The starting design is a 93-residue helical minibinder that lies across several surface loops of its target, a flavodoxin-like domain-containing protein. Nothing here is measured in a lab: both the structures and the effect of each substitution are computed.

The target sequence: MSNKLVAYFSASGVTAKVAETLAEAIGADIFEIEPKVPYTEADLNWMDKKARSTIEMNDPASRPEIAVKRDNMKDYDTIFVGFPIWWYVAPTIINTFLESYDLTGKTIIPFATSGGSGIGKTNERLAPSCKGAKLMDGKVFKSSVGHQELAAWVEGLGL

The starting binder: QLKLDKKQKKKAKKMWHVLSSFSPQLELDDKEIKKLYKKFEKVFKELLEKNPGMFDDPVFDIEDEYEYDEKAMKNKNFQKLMSVFANQFMFSV

Structure prediction before any mutation:
């Protein structure tokens, strides 16, 4: 039983692959942050002001529901949280996830995929949902990232 | 056929980063991102050719991609780039 969790949201599966590689590289448990209502293609059309993702990301207080809550969160002292970059930050479902648990004393480490942007203002946007936890700087990875690079990254964090 | 100069290539890459950050559909693998950027660079060249001076608009010189605000989104030249981006990439991805 690992004391590390890799939790992730992925719309297309690209972030899921990075999360799986990370969990394998460091021997962590893995958890999908699965939306209760899956995103459709129409929901992801950022040029449509009425698309679900557009509405959610224009409202920093939005909290999309998660399908399944993890029972054993108390077992983990370190949580890696993975997601694609949406509108320069994490999708607000990540805030839903973080706010669903008592994070006191835990270390929270974001990781992301993107189409070309950096991590942006992600930590600033996540910090209110991480009260009582140590929120570390996040990092963006290419989808092709391998076990060795991810293991080296985690080693460098000084956990 | 038109070759982008160094300044134009830098601007094209910057606009790609800005526009790609807006789209949840850009959760793509590295190979597909590379292919889409090459298509975007071609579109950027075509817009430059059809619209001389378009990319001289100060809206394209905002240095921090996170400072693109509602006024930038309402700028007609920025809207034109966004519209072409959405039509070419949202439906082809």
């Amino acid at each position: 039983m690992s004391n590390k969790l890799v939790a992730y949201f992925s719309a297309s599966g690209v972030t899921a692959k990075v999360a799986e590689t990370l969990a394998e590289a460091i021997g962590a448990d893995i958890f999908e942050i699965e939306p209760k209502v899956p995103y459709t293609e129409a929901d992801l059309n950022w040029m449509d002001k009425k698309a679900r993702s557009t509405i959610e990301m224009n409202d920093p207080a939005s909290r999309p529901e998660i399908a399944v809550k993890r029972d054993n969160m108390k077992d983990y002292d370190t949580i890696f949280v993975g997601f694609p970059i949406w509108w320069y930050v994490a999708p607000t479902i990540i805030n839903t996830f973080l706010e669903s648990y008592d994070l006191t004393g835990k270390t929270i480490i974001p990781f992301a995929t993107s189409g070309g942007s950096g991590i942006g203002k992600t930590n600033e946007r996540l910090a209110p949902s991480c009260k009582g936890a140590k929120l570390m700087d996040g990092k963006v990875f290419k989808s092709s990232v391998g076990h060795q690079e991810l293991a080296a990254w985690v080693e460098g964090l000084g956990l | 056929q038109l070759k982008l100069d160094k300044k134009q290539k830098k601007k094209a890459k910057k606009m790609w980063h800005v526009l790609s950050s807006f789209s949840p559909q850009l959760e793509l693998d590295d190979k597909e991102i590379k292919k889409l950027y090459k298509k975007f660079e071609k579109v950027f060249k075509e817009l430059l050719e059809k619209n001389p001076g378009m990319f001289d608009d100060p809206v394209f010189d905002i240095e921090d991609e996170y400072e693109y605000d509602e006024k930038a989104m309402k700028n007609k030249n920025f809207q034109k780039l966004m519209s072409v981006f959405a039509n070419q990439f949202m439906f082809s991805v």

The binder's first helix runs past the target's Gly115 and Gly116 and meets an aromatic cluster of Trp46, Trp86, Trp87 and Tyr88. Just beyond that helix, binder Glu27 reaches the target segment from Ser10 to Thr15, and binder Asp30 hydrogen bonds to target Ser143 and Ser144. The third helix sits by target Tyr88, and the fourth covers target Trp46 and Met47. This design is the current lead until a candidate outranks it.

The first candidate is E27S, in the loop after the first helix. The glutamate hydrogen bonds to target Ser10, Ser12 and Thr15 and to the nearby backbone, while resting against Val14 and Pro84. With E27S present, predicted binding is greatly diminished. No reliable pose emerges, so the new contacts are unknown, but serine probably lacks both the reach and the charge to maintain that network.

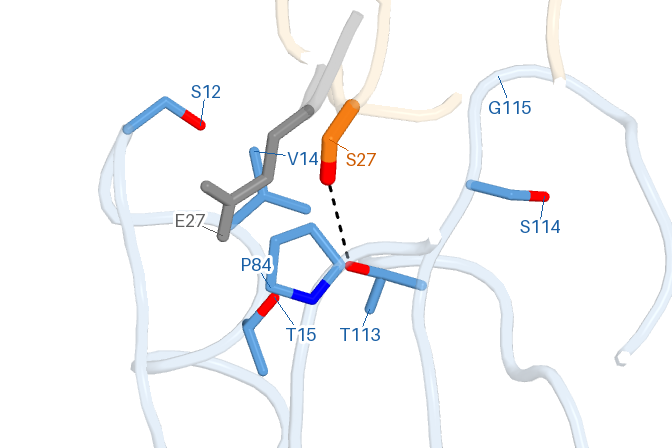
E27S near target Ser12, Val14, Thr15 and Pro84, with the old side chain in gray, the new one in orange and target residues in blue. Dashes in these pictures mark polar contacts in a single prediction; the description keeps to bonds found in a majority of the models.

E27Q replaces the same hydrogen-bonding glutamate with a neutral amide of similar size. This variant's predicted affinity is lower than the current lead's. Its placement is also uncertain, though the result suggests that length alone is not enough in a target loop whose hydroxyls and backbone NH groups would suit a negative charge.

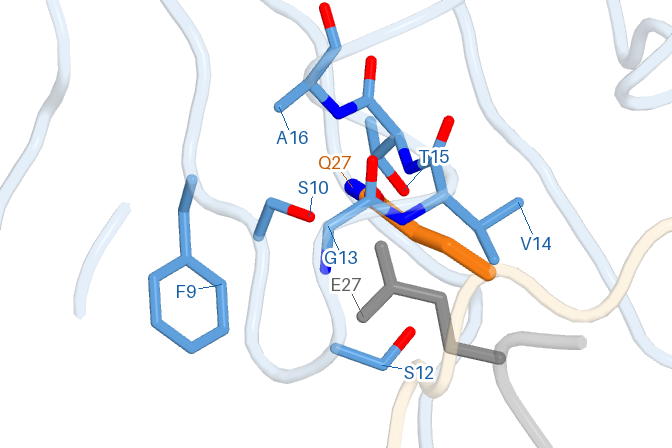
E27Q laid onto the earlier design's pose, with target Ser10, Ser12, Val14 and Thr15.

Q25F changes a glutamine near the end of the first helix, where it leans on target Leu44. The modelled interaction keeps about the strength of the current lead's. The phenylalanine finds no consistent partner, and binder Pro24 also loses touch with target Leu44, so those contacts seem to matter little here. The substitution is not kept.

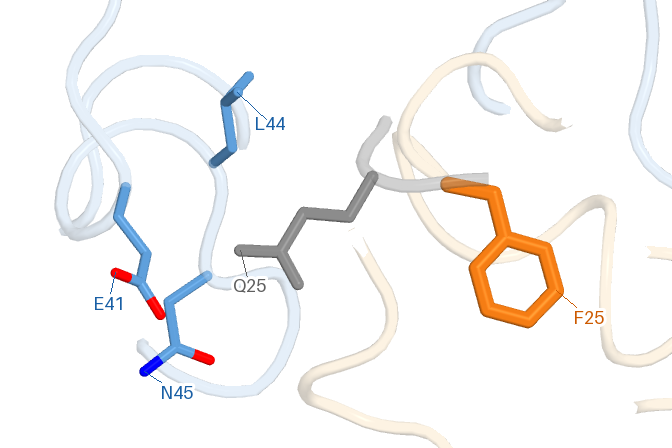
Q25F with target Glu41, Leu44 and Asn45.

L28R puts a positive charge in the binder's loop, in place of a leucine that only grazes target Val14 and Ser143. Under L28R, predicted binding is far worse. The complex cannot be placed with confidence, and the leucine's sparse contacts do not explain such a drop. Arginine might disturb the loop that presents binder Glu27.

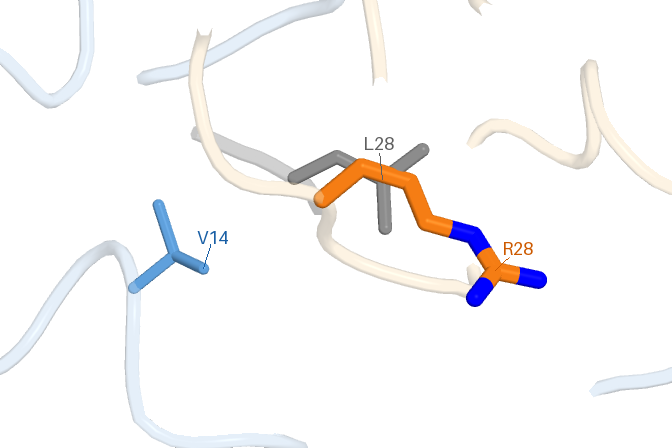
L28R beside target Val14.

D69Y sits in the third helix, where the aspartate has no lasting contact with the target. Introducing it raises the binder's predicted affinity substantially. The tyrosine settles against target Tyr88, plausibly extending the interface over that aromatic ring. Elsewhere, binder Leu19 meets target Trp46, and binder Ser20 and Ser21 gain hydrogen bonds to the target backbone. Some contacts disappear, including that of binder Phe22 with target Tyr88, so the benefit may partly reflect a wider adjustment. The D69Y variant becomes the current lead.

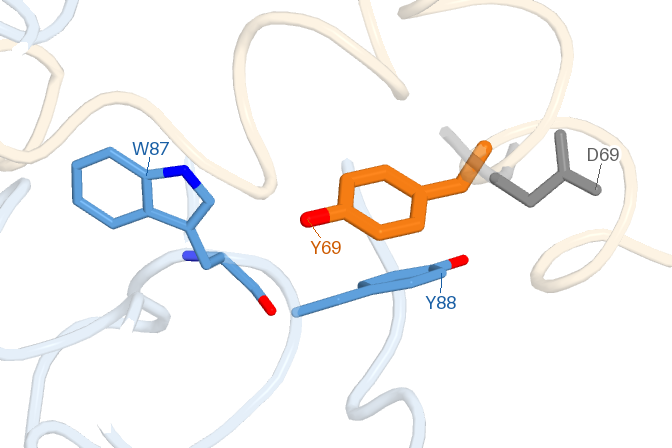
D69Y with target Trp87 and Tyr88, the old binder laid onto the new pose.

L26F enlarges a leucine at the end of the first helix that just brushes target Gly115. The resulting binder is predicted to be on par with the current lead. The ring makes only glancing contact with target Trp46, Ser114 and Gly115, apparently burying too little surface to matter. The binder keeps Leu26.

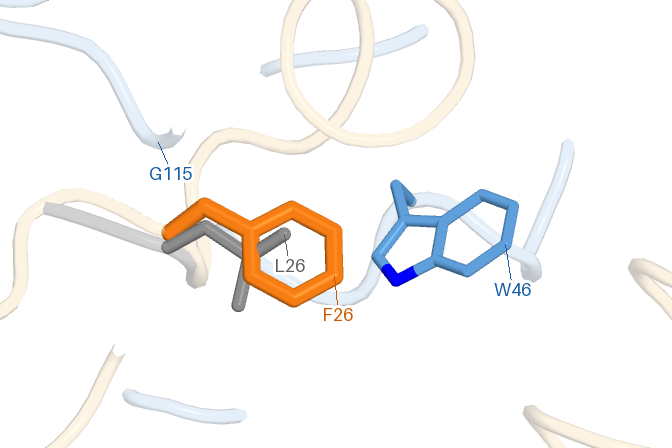
L26F with target Trp46 and Gly115.

P24G removes a first-helix proline that rests on target Leu44, Trp46, Trp86 and Trp87. In its presence, modelled binding appears enhanced. The glycine backbone hydrogen bonds to target Trp86, and binder Gln25 gains contact with that residue and a hydrogen bond to target Ser53, although binder Ser21 and Glu27 each give up a hydrogen bond. Glycine is smaller and more flexible than proline and has a backbone NH, which may let this turn fit the target more closely. P24G joins D69Y in the current lead.

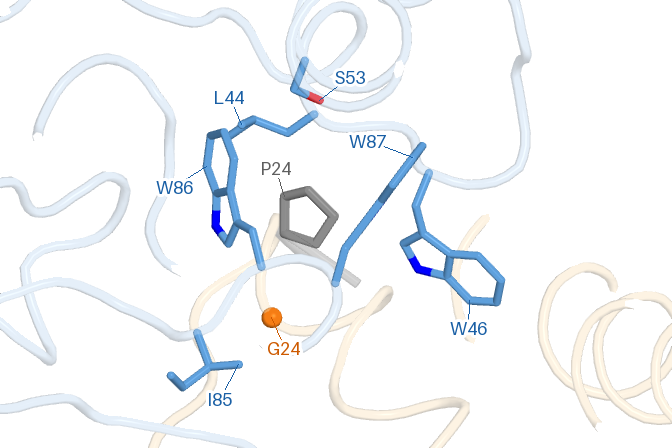
P24G among target Leu44, Trp46, Ser53, Trp86 and Trp87.

E27Q is now tried on this background, where the glutamate hydrogen bonds to target Ser10 and Thr15 and the backbone of Ala11, Ser12, Val14 and Thr15. The variant's computed affinity is far lower than the current lead's. Glutamine retains a backbone hydrogen bond to target Ser12, touches Pro84 and bonds to Thr113, but most of the network is gone. So is the bond from binder Gly24 to target Trp86. A neutral amide seems a poor stand-in for the carboxylate.

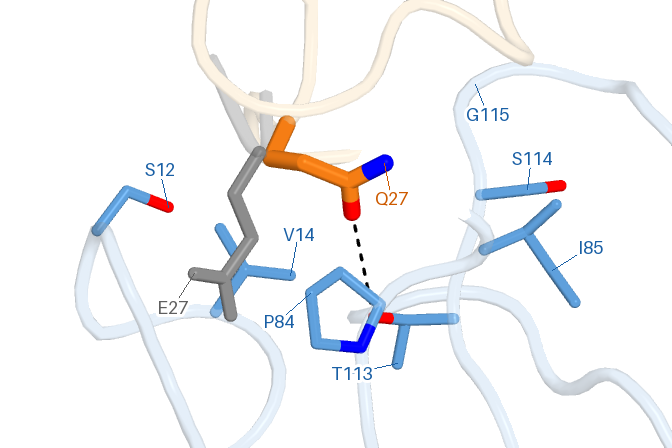
E27Q with target Ser12, Val14, Pro84 and Thr113.

E65R reverses a charge in the third helix. The glutamate lies against target Tyr88 and hydrogen bonds to both that residue and the backbone of Gly118. The predicted interaction loses a great deal of strength against the current lead. Arginine engages target Trp87 instead and comes close to target Arg125, while binder Tyr66 loses its contacts with target Tyr88 and Gly120. Charge repulsion and disrupted packing may both contribute.

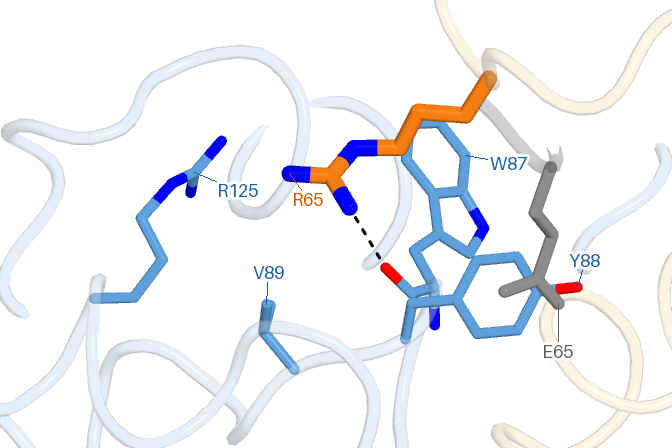
E65R with target Trp87, Tyr88 and Arg125, the old binder laid onto the new pose.

Q25F returns in the current lead, where the glutamine touches target Trp46 and Trp86 and hydrogen bonds to Ser53 and Trp87. Under this substitution, binding is expected to be far worse. Phenylalanine only skims target Trp46, and binder Gly24 loses its bond to target Trp86. The same substitution was neutral earlier, probably because the glutamine then had no hydrogen bonds to the target to lose. A position's tolerance can change when its neighbors do.

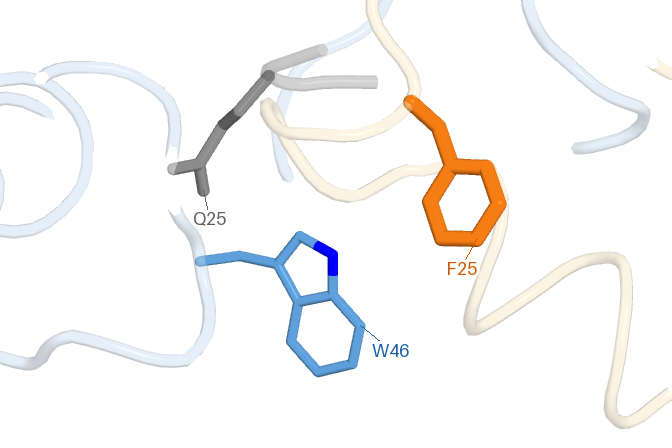
Q25F beside target Trp46, the old binder laid onto the new pose.

S23W swaps in a tryptophan for a first-helix serine that sits against target Trp46. Introducing it sharply lowers predicted affinity. The new residue still touches Trp46, and adds packing and a hydrogen bond at target Gly115. However, binder Trp16 and Ser20 lose their own contacts with that glycine and shift to target Gly116. The large ring seems to gain its place by displacing its neighbors.

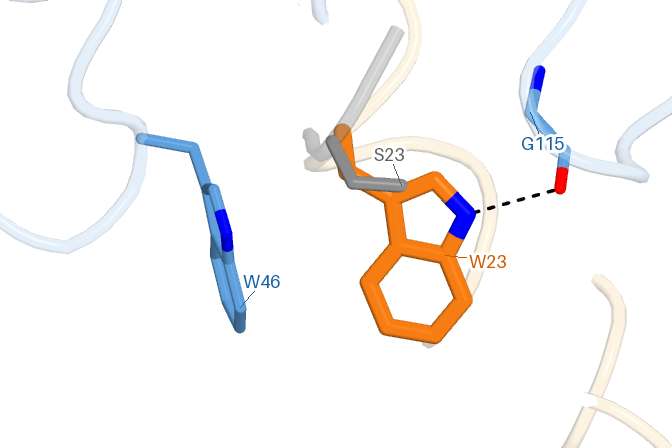
S23W with target Trp46 and Gly115.

E65T puts a short, neutral side chain in place of the glutamate that bonds to target Tyr88 and Gly118. This candidate is predicted to bind much more loosely than the current lead. Threonine touches target Trp87 and Tyr88 and bonds to the Trp87 backbone, but the original hydrogen bonds vanish, and binder Tyr66 again leaves target Tyr88 and Gly120. Since arginine and threonine share these losses, they are a likelier common cause than charge repulsion.

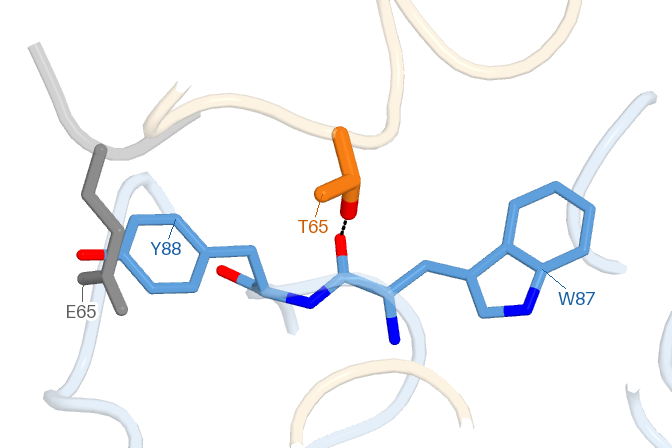
E65T with target Trp87 and Tyr88, the old binder laid onto the new pose.

G24W adds an indole ring where the binder's glycine backbone bonds to target Trp86. With G24W present, computed binding appears strongly diminished. Tryptophan reaches target Pro84, Thr113, Ser114 and Gly115, yet the Trp86 bond is lost, as are those from binder Gln25 to target Ser53 and Trp87. The added packing apparently cannot repay the disturbance to this turn.

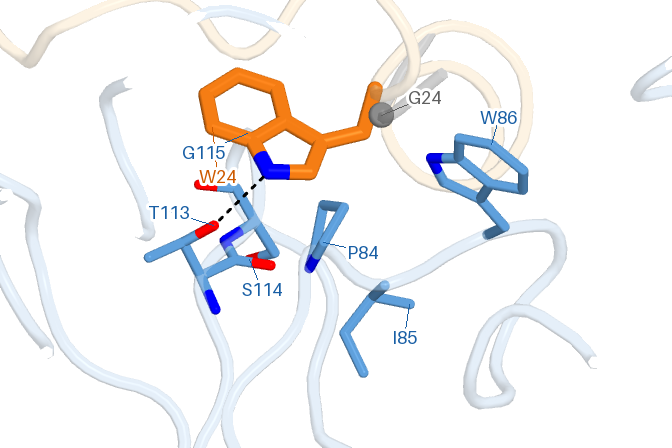
G24W among target Pro84, Trp86, Thr113, Ser114 and Gly115.

L19F changes a first-helix leucine that rests on target Trp46. The variant's predicted affinity is similar to the current lead's. Phenylalanine meets the same tryptophan, suggesting that either hydrophobic side chain can do the job. The binder retains Leu19.

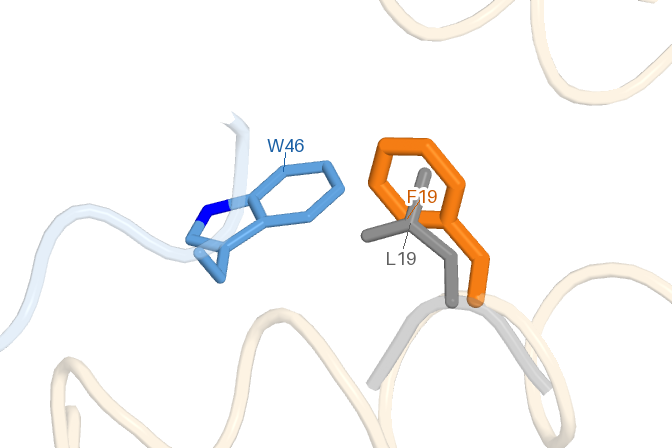
L19F beside target Trp46.

E27T offers a branched side chain with a hydroxyl in place of the glutamate held by the target's Ser10 to Thr15 segment. The modelled interaction is far weaker than the current lead's. Threonine keeps the backbone hydrogen bond to target Ser12 and the packing against Val14 and Pro84, but none of the other hydrogen bonds. That points to the polar network as this position's main contribution.

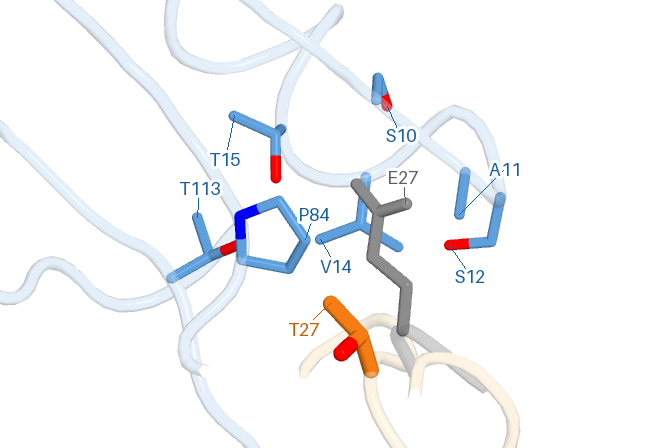
E27T with target Ser10, Ser12, Val14, Thr15 and Pro84.

G24I places a branched hydrophobic residue at the glycine that bonds to target Trp86. Under G24I, predicted binding is much worse. Isoleucine hardly reaches target Trp46, the Trp86 bond disappears, and binder Gln25 loses its bond to target Trp87. With proline, tryptophan and isoleucine all ranking below glycine, this spot probably needs minimal bulk and an adaptable backbone.

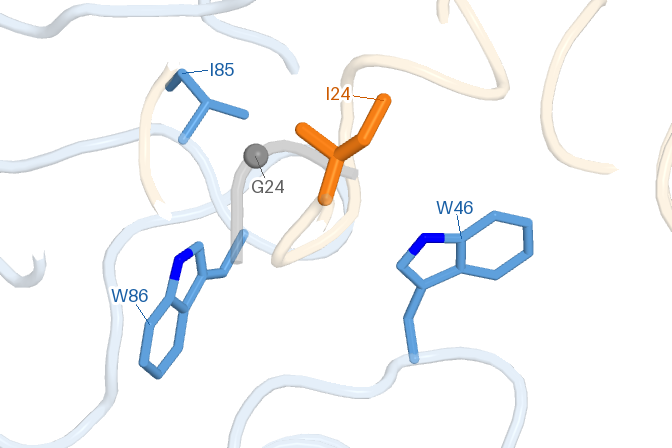
G24I with target Trp46, Ile85 and Trp86.

E27D keeps the carboxylate that bonds to target Ser10, Thr15 and the surrounding backbone, on a side chain one carbon shorter. Introducing it greatly lowers predicted affinity. Aspartate still hydrogen bonds to target Ser10, Ser12 and Thr15 and to the backbone from Ala11 to Val14, so the contacts do not explain the drop. One possibility is that reaching the same site with a shorter side chain strains the binder's loop.

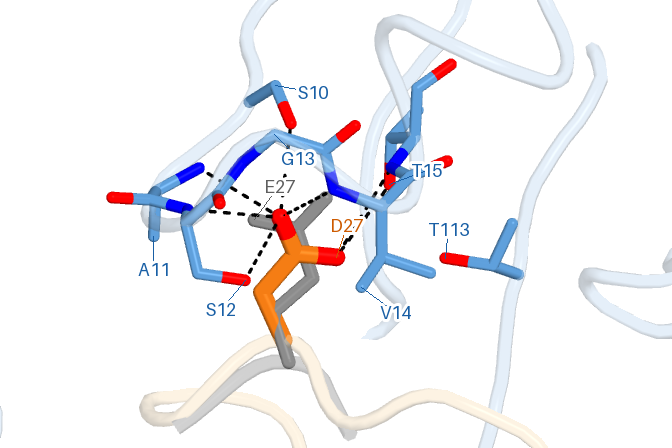
E27D with the target segment from Ser10 to Thr15 and target Thr113.

The best design overall carries D69Y and P24G. It is predicted to bind far better than the start, and its interface is modelled with confidence.

Its sequence: QLKLDKKQKKKAKKMWHVLSSFSGQLELDDKEIKKLYKKFEKVFKELLEKNPGMFDDPVFDIEDEYEYYEKAMKNKNFQKLMSVFANQFMFSV

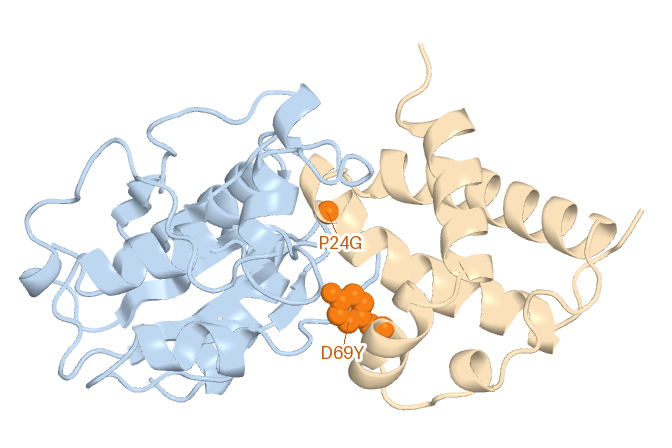
The whole final complex, with the target in pale blue, the binder in pale orange and the changes P24G and D69Y as orange spheres.

The predictions favor a glutamate at binder position 27, facing the target's Ser10 to Thr15 segment. Both charge and length seem to count, since serine, threonine, glutamine and aspartate all fall short. Beside target Trp86, they favor glycine at binder position 24 and, with it, a hydrogen-bonding glutamine at 25. Around target Tyr88, they favor tyrosine at binder position 69 for aromatic packing and glutamate at 65 for hydrogen bonds. Binder Asp30 and the fourth helix also make contacts in the final model, though no candidate tests them.

Binder positions 19 and 26 accept leucine or phenylalanine about equally. The predictions argue against bulky residues at 23 and 24, arginine at 28, and arginine or threonine at 65. On this target, they tend to reward a large side chain where it adds a contact from an unused position, and to penalize one that displaces the hydrogen bonds around the end of the first helix.